# Mutating an antibody Fv against a bacterial Tudor domain

Target, a hypervirulence-associated Tudor domain-containing protein: MTDYPHGTRVEWNWANGTGTGKVQRKFTERVTRTISGSEITRNADQDNPAYLIEQEDGDEVLKSASELRRASDSGS

Starting Fv: VH: QVQLQESGAEVMKPGASVKISCKATGYTFTDHEMEWMKQRPGGGLEYIGEILPLSGLTYYNEKFKGKATFTADTSSNTAYMQLSSLTSEDSAVYYCARYRRGLDYWGQGTTLTVSS VL: DIELTQSPATLSVTPGDSVSLSCRASQSVYSFLHWYQQKSHEPPRLLIKYASTLQSGIPSRFSGSGSGTDFTLSINSVETEDFGMYFCGQTSGNVITFGGGTKLEIK

Computed backbone of the complex, before any changes:
């Protein structure tokens, strides 16, 4: 499933760990957001949208659907 | 407290241009996108587009490309929207709003009247 | 663009009545749907974000429900300060779109 509704827990890989957060907004065209003083861009389209994601600490990230997977709720 | 203060009402002739300002206080201006909306008589709201104040990068609703131009001045924490080639269809109230988990703070609105 | 259709266009009620306002999307917006109130001569005010989350400072008589294409704003026991326009708006894509509004007026 390539769509992630608001509040869906998702994971992504980063440098040496795994990020997790909840989906807050979806974009279906090229998008840029200001995140922690930097501008982050994704080349979104209908088949590979981008999502603005909020982490537990309130920090946001911007990720393409292709960079994400559903976080498992069964082990929590 | 977040406040968005827009410039005052404008009365313009067809064919002219107008520049509406939106001064932000109470938050870090460069941390959040600034959105622009048009509200015609009768109440309908339309999204015009946005600016990222940090770099000046913009996104426009296709309906408003060529009509609206956004800029931002980070030294004065002020966003601007210029409307060109005015017609009576541009008569409306124009709002700036901050995007943060929705459009959480709105300016007071700028009334534009375009009359022949 | 995702079209939002609000109904009814006008709702005439007496203070104390409970009401429901409808917003329907032309395609799924999941829960990326927000509700705004606009009183006379004021800018819109965010009431409900993400279909059902009450914005800070908004009275609990307001509530929202729905997902996908069908959304409802409910006001339990309308108060005199609640009269005005109500808009739904969606952020499921890059272009934000709004419904045409529902006018809540005194009967």
């Amino acid at each position: 499933m390539t769509d992630y509704p608001h509040g869906t827990r998702v994971e992504w890989n980063w440098a040496n760990g795994t990020g997790t957060g909840k989906v807050q907004r979806k974009f279906t065209e090229r998008v840029t957001r200001t995140i922690s003083g930097s501008e982050i861009t994704r080349n979104a389209d209908q088949d590979n949208p981008a999502y603005l994601i909020e982490q537990e600490d309130g920090d946001e990230v911007l990720k393409s659907a292709s960079e994400l997977r559903r976080a498992s709720d069964s082990g929590s | 407290q977040v406040q968005l203060q827009e410039s005052g009402a404008e009365v313009m002739k067809p064919g002219a241009s107008v520049k509406i300002s939106c001064k932000a206080t109470g938050y870090t201006f460069t941390d959040h996108e600034m959105e622009w909306m048009k509200q015609r008589p009768g109440g309908g709201l339309e999204y015009i587009g946005e600016i990222l104040p940090l770099s000046g990068l913009t996104y426009y609703n296709e309906k408003f490309k060529g009509k609206a131009t956004f800029t931002a001045d980070t030294s004065s924490n002020t966003a601007y929207m210029q409307l060109s080639s005015l017609t009576s269809e541009d008569s409306a109230v124009y709002y700036c709003a901050r995007y943060r988990r929705g459009l959480d703070y709105w300016g007071q609105g700028t009334t534009l009247t375009v009359s022949s | 663009d995702i079209e939002l259709t609000q109904s009814p266009a006008t709702l005439s009620v007496t203070p104390g009545d409970s009401v429901s306002l409808s917003c329907r999307a032309s395609q799924s917006v999941y829960s990326f749907l927000h509700w705004y109130q606009q009183k006379s001569h004021e800018p819109p005010r965010l009431l409900i974000k993400y279909a059902s989350t009450l914005q800070s400072g908004i009275p609990s008589r307001f509530s929202g429900s729905g997902s996908g294409t069908d959304f409802t704003l409910s006001i339990n026991s309308v108060e005199t300060e609640d009269f005005g326009m109500y808009f739904c708006g969606q952020t499921s894509g890059n272009v934000i779109t709004f419904g045409g509004g529902t006018k809540l007026e005194i009967k």

The site centers on the target stretch from Val23 to Thr34, which includes the basic Arg25, Lys26 and Arg33 and the acidic Glu29. Pro5, His6, Glu39 and Glu54 lie around it.

Binder residues are marked HC (heavy chain) or LC (light chain), and unmarked residues belong to the target. Numbering is sequential along each chain. Every structure and binding outcome here is computed, and none comes from an experiment. Each step is compared with the parent sequence, meaning the best design so far.

## The light-chain loops and their neighbors

Step 1. What does LC Phe32Leu/Tyr50Leu/Ser92Met do to the starting design?

Prediction: Predicted affinity decreases sharply, and the parent sequence stays. In the parent, LC Phe32 in CDR-L1 lies against Pro5, His6 and Val23 through Lys26. LC Tyr50 in CDR-L2 contacts His6 and hydrogen-bonds to the Gln24 backbone. The variant cannot be placed reliably, perhaps because leucine supplies neither a broad ring nor a hydroxyl.

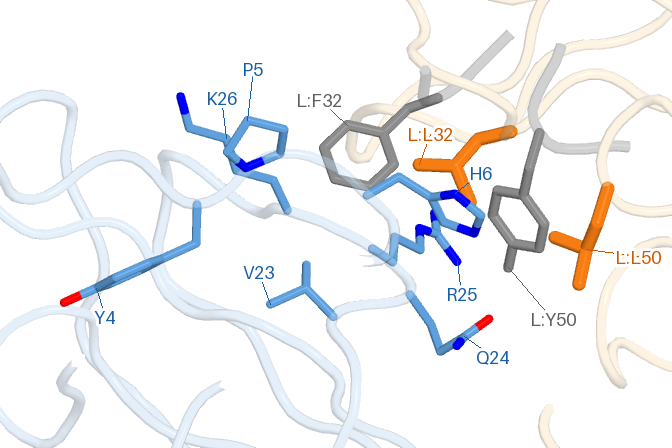
LC Phe32Leu/Tyr50Leu near Pro5, His6 and Gln24, with old side chains gray, new ones orange and target residues blue. Each close-up shows one of several predicted models, with close polar atoms joined by dashes; the text counts only contacts that most of the models share.

Step 2. How does HC Leu52Ile/Tyr99Leu with LC Thr91Asn/Ser92Gly fare?

Prediction: Predicted binding is greatly reduced, so nothing carries forward. HC Leu52 in CDR-H2 normally fits against Thr32, Arg33 and Glu39, while HC Tyr99 and LC Thr91 rest on Arg25. No dependable complex emerges, but altering the packing around both arginines is a plausible cause.

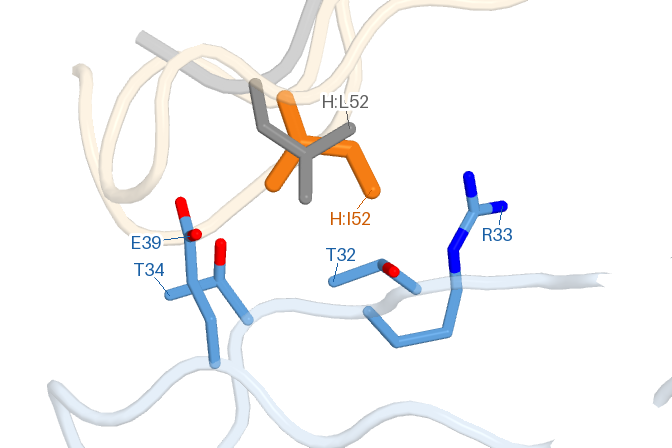
HC Leu52Ile, overlaid on the parent's pose, near Thr32, Arg33 and Glu39.

Step 3. What follows from HC Leu52Ala/Arg101Asp with LC Asn94Arg?

Prediction: Predicted affinity falls steeply, the binding mode becomes uncertain, and the parent is kept. Aspartate would repel Glu54, the salt-bridge partner of HC Arg101, and alanine offers less packing at HC 52. LC Asn94 in CDR-L3 hydrogen-bonds to the backbone of Thr28, Glu29 and Arg30, a fit that a long arginine is unlikely to reproduce.

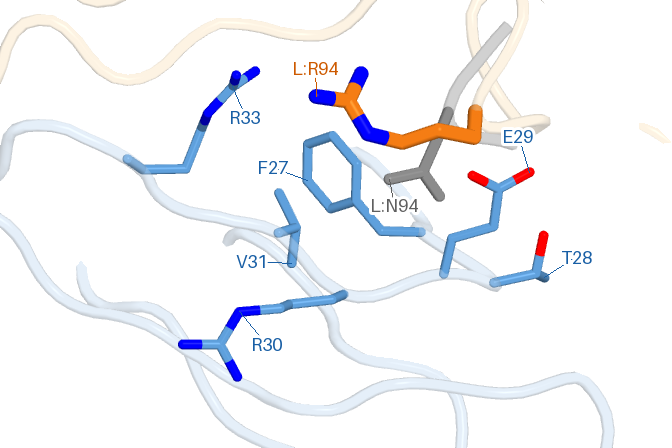
LC Asn94Arg, overlaid on the parent's pose, beside Phe27 through Arg30.

Step 4. What is the effect of HC Tyr99Phe with LC Ser92Asn/Gly93Glu?

Prediction: Predicted binding is improved, and this becomes the parent sequence. HC Phe99 still lies on Arg25, suggesting that the hydroxyl is dispensable. LC Asn92, like the serine, only grazes Lys26 and Thr28. LC Glu93 gives up the glycine's backbone hydrogen bond to Lys26 and packs against Thr28. That packing may help, though no mutation is tested alone.

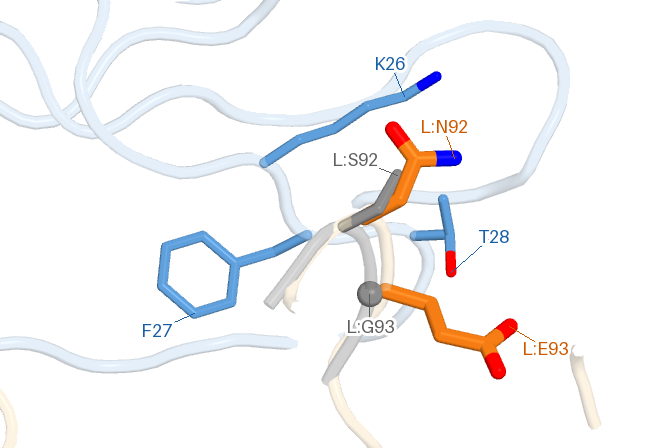
LC Gly93Glu/Ser92Asn beside Lys26, Phe27 and Thr28.

## The Arg33 strand and the His6 patch

Step 5. How does the interface respond to HC Glu33Ala/Glu35Tyr/Leu52Phe/Leu57Arg?

Prediction: A large decrease in predicted affinity leaves the parent in place. HC Glu33 in CDR-H1 forms a salt bridge with Arg33 and a hydrogen bond to the Thr34 backbone, and alanine can make neither. The two leucines that cover Thr32 also become bulkier. Either could matter, but the modelled complex is too uncertain to say.

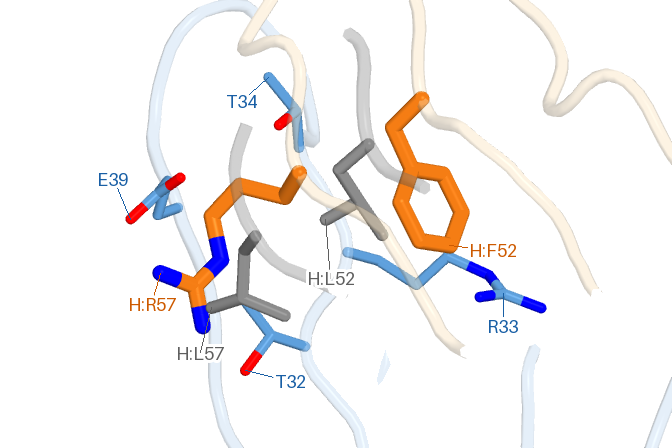
HC Leu52Phe/Leu57Arg near Thr32, Arg33 and Glu39.

Step 6. What happens with HC Asp31Arg/Phe99Tyr and LC Phe32Trp/Ile96Met?

Prediction: Predicted affinity increases, and all four mutations carry forward. LC Trp32 keeps the phenylalanine's contacts, reaches Tyr51 and hydrogen-bonds to Asp3, so its larger ring is a plausible contributor. HC Tyr99 stays on Arg25, LC Met96 only brushes it, and HC Arg31 makes no lasting contact. Elsewhere, HC Glu35 pairs with Arg25, LC Asn92 bonds to Lys26 and HC Leu54 meets Gly37, while HC Glu33 releases Thr34 and some CDR-H2 contacts with Glu39 lapse.

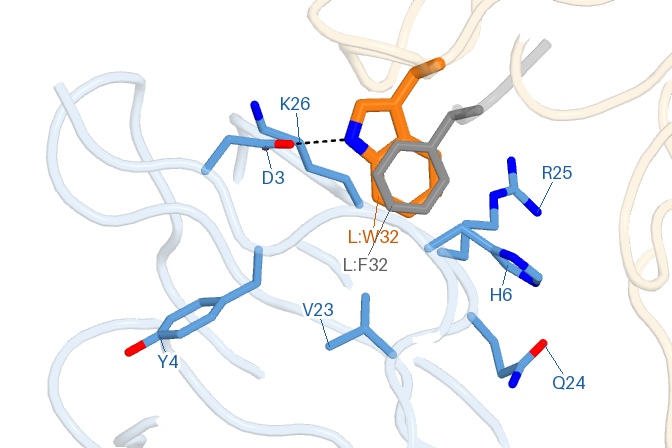
LC Phe32Trp among Asp3, His6 and Val23 through Lys26.

Step 7. Where does HC Glu33Trp with LC Asn94Lys lead?

Prediction: Predicted binding is much reduced, with no trustworthy placement, and the parent stands. Tryptophan removes a negative charge that pairs with Arg33. Lysine might seem suited to Glu29, but LC Asn94 bonds to the backbone there, which probably calls for a short polar group more than an opposite charge.

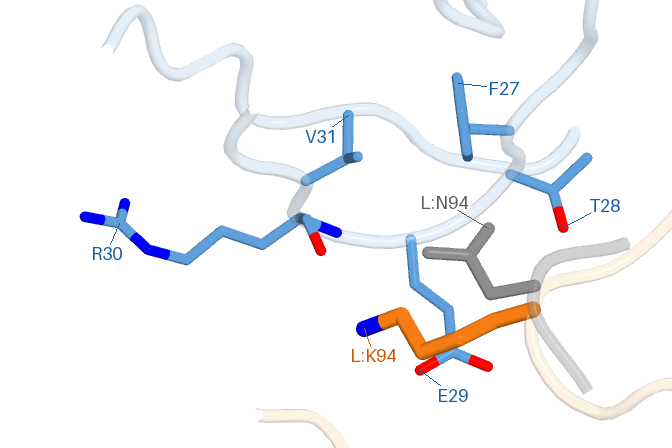
LC Asn94Lys, overlaid on the parent's pose, near Phe27, Thr28 and Glu29.

Step 8. What about HC Glu50Gln with LC Trp32Gln/Tyr50His/Asn94Lys?

Prediction: The parent is retained, since predicted affinity drops heavily. Glutamine neutralizes HC Glu50, the second salt-bridge partner of Arg33. Both light-chain rings on His6 are replaced by smaller polar groups, and the LC Asn94 amide goes too. Without a credible structure, these likely costs cannot be separated.

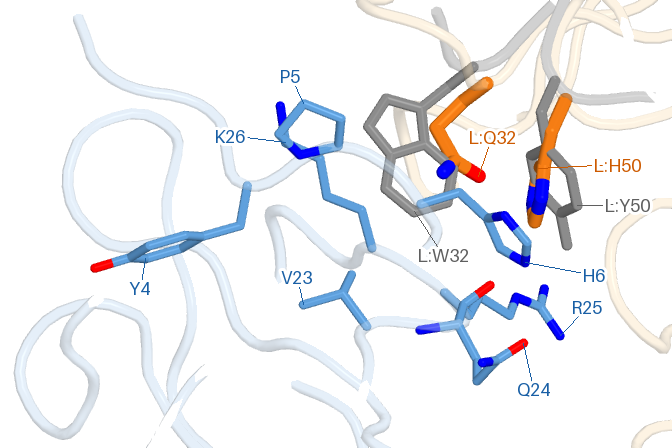
LC Trp32Gln/Tyr50His, overlaid on the parent's pose, near His6 and Gln24.

Step 9. What results from HC Ser55Tyr with LC Tyr50Val?

Prediction: Predicted binding is strongly reduced, and both mutations are dropped. HC Ser55 hydrogen-bonds to Glu39, and tyrosine would hold its hydroxyl much farther out. Valine cannot replace the side-chain hydrogen bond from LC Tyr50 to the Gln24 backbone. These remain inferences, as the variant finds no clear orientation.

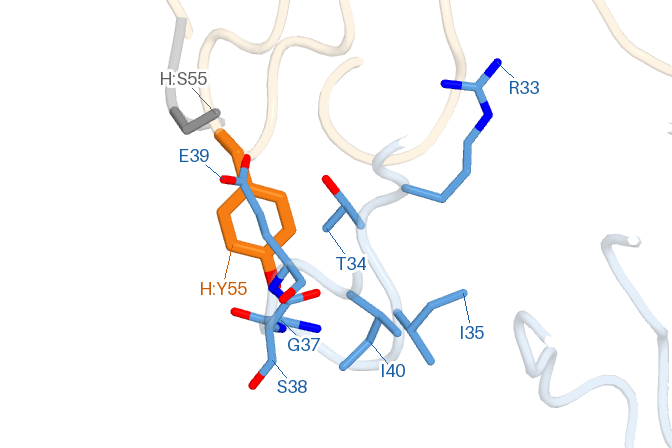
HC Ser55Tyr, overlaid on the parent's pose, near Gly37, Ser38 and Glu39.

Step 10. How does HC Glu33Val/Ser55Thr with LC Tyr30Pro compare?

Prediction: Predicted affinity decreases greatly, no firm pose is found, and the parent remains. Threonine keeps a hydroxyl at HC 55, while proline removes the ring lying on Asp3 and may constrain CDR-L1. Valine, like alanine and tryptophan before it at HC 33, cannot form a salt bridge with Arg33, a possible common cause.

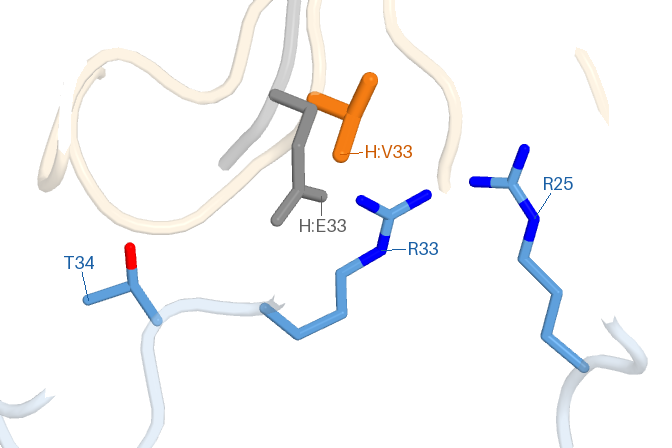
HC Glu33Val, overlaid on the parent's pose, near Arg25, Arg33 and Thr34.

## Around Arg25 and the flanking loops

Step 11. What comes of HC Leu54Arg/Tyr99Glu with LC Trp32Tyr/Tyr50Leu?

Prediction: Predicted binding is severely reduced, and the parent holds. The mutations remove the ring on Arg25, shrink the one at LC 32, put a charge where HC Leu54 meets Gly37, and again discard LC Tyr50. The variant's contacts cannot be determined, though lost aromatic packing is a reasonable suspect.

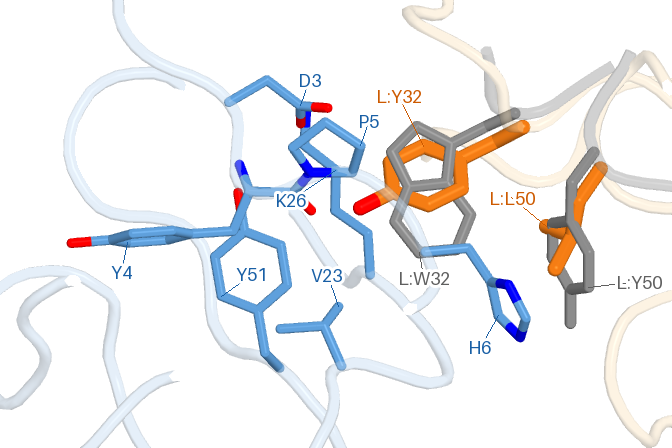
LC Trp32Tyr/Tyr50Leu, overlaid on the parent's pose, near Pro5, His6 and Val23.

Step 12. What does LC Tyr30Gly/Thr91Val change?

Prediction: Predicted binding is improved, giving a new parent sequence. LC Gly30 loses the tyrosine's contact with Asp3, and LC Val91 skims Lys26 as the threonine did. LC Trp32 lets go of Asp3 and Pro5, and HC Glu35 no longer pairs with Arg25. The contacts do not explain the gain, but they suggest that holding Asp3 is unnecessary.

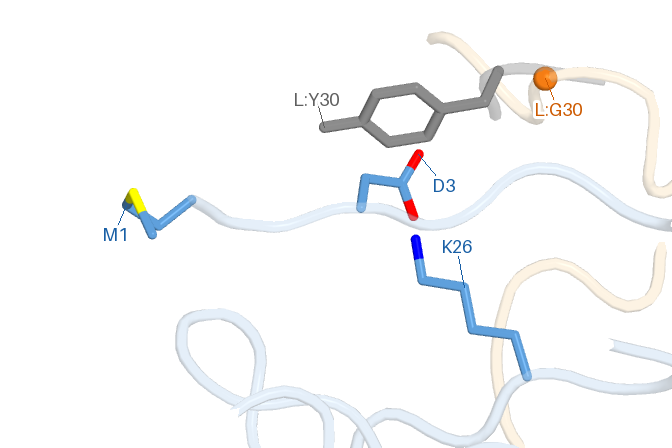
LC Tyr30Gly near Met1, Asp3 and Lys26.

Step 13. What is the outcome of HC Leu52Tyr/Tyr59Leu/Tyr99Glu with LC Asn94Asp?

Prediction: Predicted affinity decreases markedly, so the parent is unchanged. HC Glu99 and HC Glu33 gain salt bridges to Arg25, and LC Asp94 adds hydrogen bonds to Thr28. However, that aspartate puts a negative charge beside Glu29, which also loses its hydrogen bond from HC Tyr59. HC Tyr52 contacts only Arg33, and the HC Glu50–Arg33 and HC Ser55–Glu39 links disappear. The new polar contacts apparently cannot offset these costs.

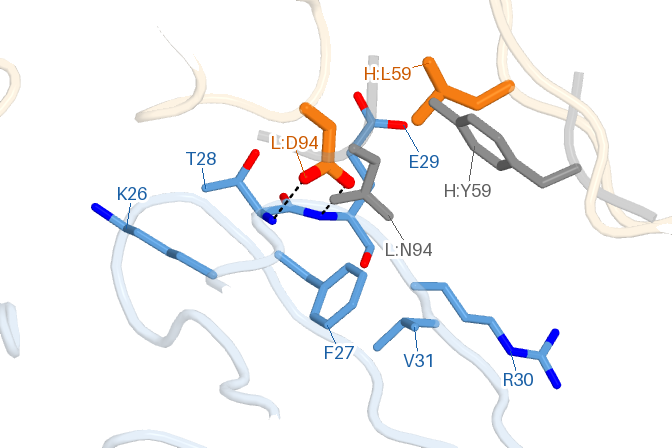
LC Asn94Asp and HC Tyr59Leu around Thr28 and Glu29.

Step 14. How does HC Arg100Tyr with LC Trp32Phe perform?

Prediction: Predicted binding is reduced, and neither mutation is kept. In the parent, HC Arg100 in CDR-H3 forms a salt bridge with Glu54, and tyrosine offers only a hydrogen bond in its place. LC Phe32 picks up Pro5 but loses Gln24, and LC Asn92 no longer bonds to Lys26. The lost charge, the smaller ring or both may be responsible.

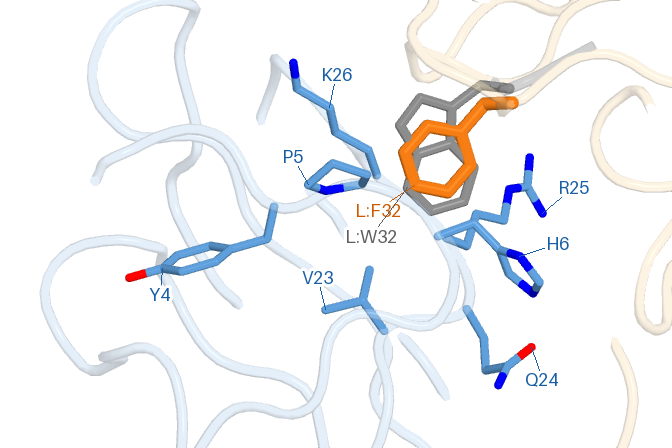
LC Trp32Phe near Pro5, His6 and Val23 through Lys26.

Step 15. What do HC Leu54Lys/Tyr99Thr and LC Ser31Leu/Glu93Ala do together?

Prediction: Predicted affinity decreases by a wide margin, and the parent is kept. HC Lys54 and HC Thr99 lose their predecessors' contacts with Gly37 and Arg25, and LC Ala93 hardly reaches Thr28. HC Arg100 switches from Glu54 to Glu60. LC Leu31 and LC Trp32 gain packing on Pro5, which seems too little to compensate.

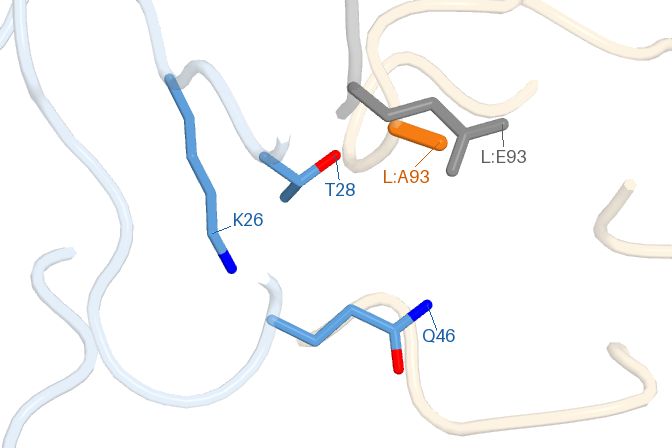
LC Glu93Ala near Lys26, Thr28 and Gln46.

## What this target wants from a binder

The best design comes from step 12 and carries HC Asp31Arg and LC Tyr30Gly/Phe32Trp/Thr91Val/Ser92Asn/Gly93Glu/Ile96Met. Its predicted binding is far better than that of the starting Fv, and its interface is modelled with confidence.

Final Fv: VH: QVQLQESGAEVMKPGASVKISCKATGYTFTRHEMEWMKQRPGGGLEYIGEILPLSGLTYYNEKFKGKATFTADTSSNTAYMQLSSLTSEDSAVYYCARYRRGLDYWGQGTTLTVSS VL: DIELTQSPATLSVTPGDSVSLSCRASQSVGSWLHWYQQKSHEPPRLLIKYASTLQSGIPSRFSGSGSGTDFTLSINSVETEDFGMYFCGQVNENVMTFGGGTKLEIK

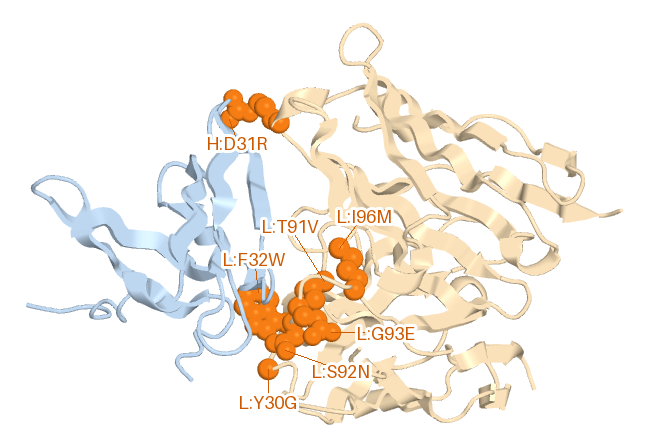
The final complex, with the target pale blue, the binder pale orange and side chains that differ from the start as orange spheres.

Because mutations always come in groups, preferences at single positions are inferred. The predictions favor aromatic rings at three places: tryptophan at LC 32 across His6 and Val23 through Lys26, tyrosine at LC 50 for His6 and the Gln24 backbone, and tyrosine or phenylalanine at HC 99 on Arg25.

They also favor matched charges, with HC Glu33 and HC Glu50 on Arg33, and HC Arg100 and HC Arg101 on Glu54. The loop around Glu29 suits a neutral asparagine at LC 94 and tyrosine at HC 59, supported by LC Glu93 on Thr28 and LC Asn92 on Lys26. In CDR-H2, leucines at HC 52, 54 and 57 supply packing, and HC Ser55 supplies a hydrogen bond to Glu39. LC 30 needs no side chain.

The predictions argue against trading the three rings for non-aromatic residues, removing the charges that face Arg33 or Glu54, placing either charge at LC 94, and reshaping HC Leu52.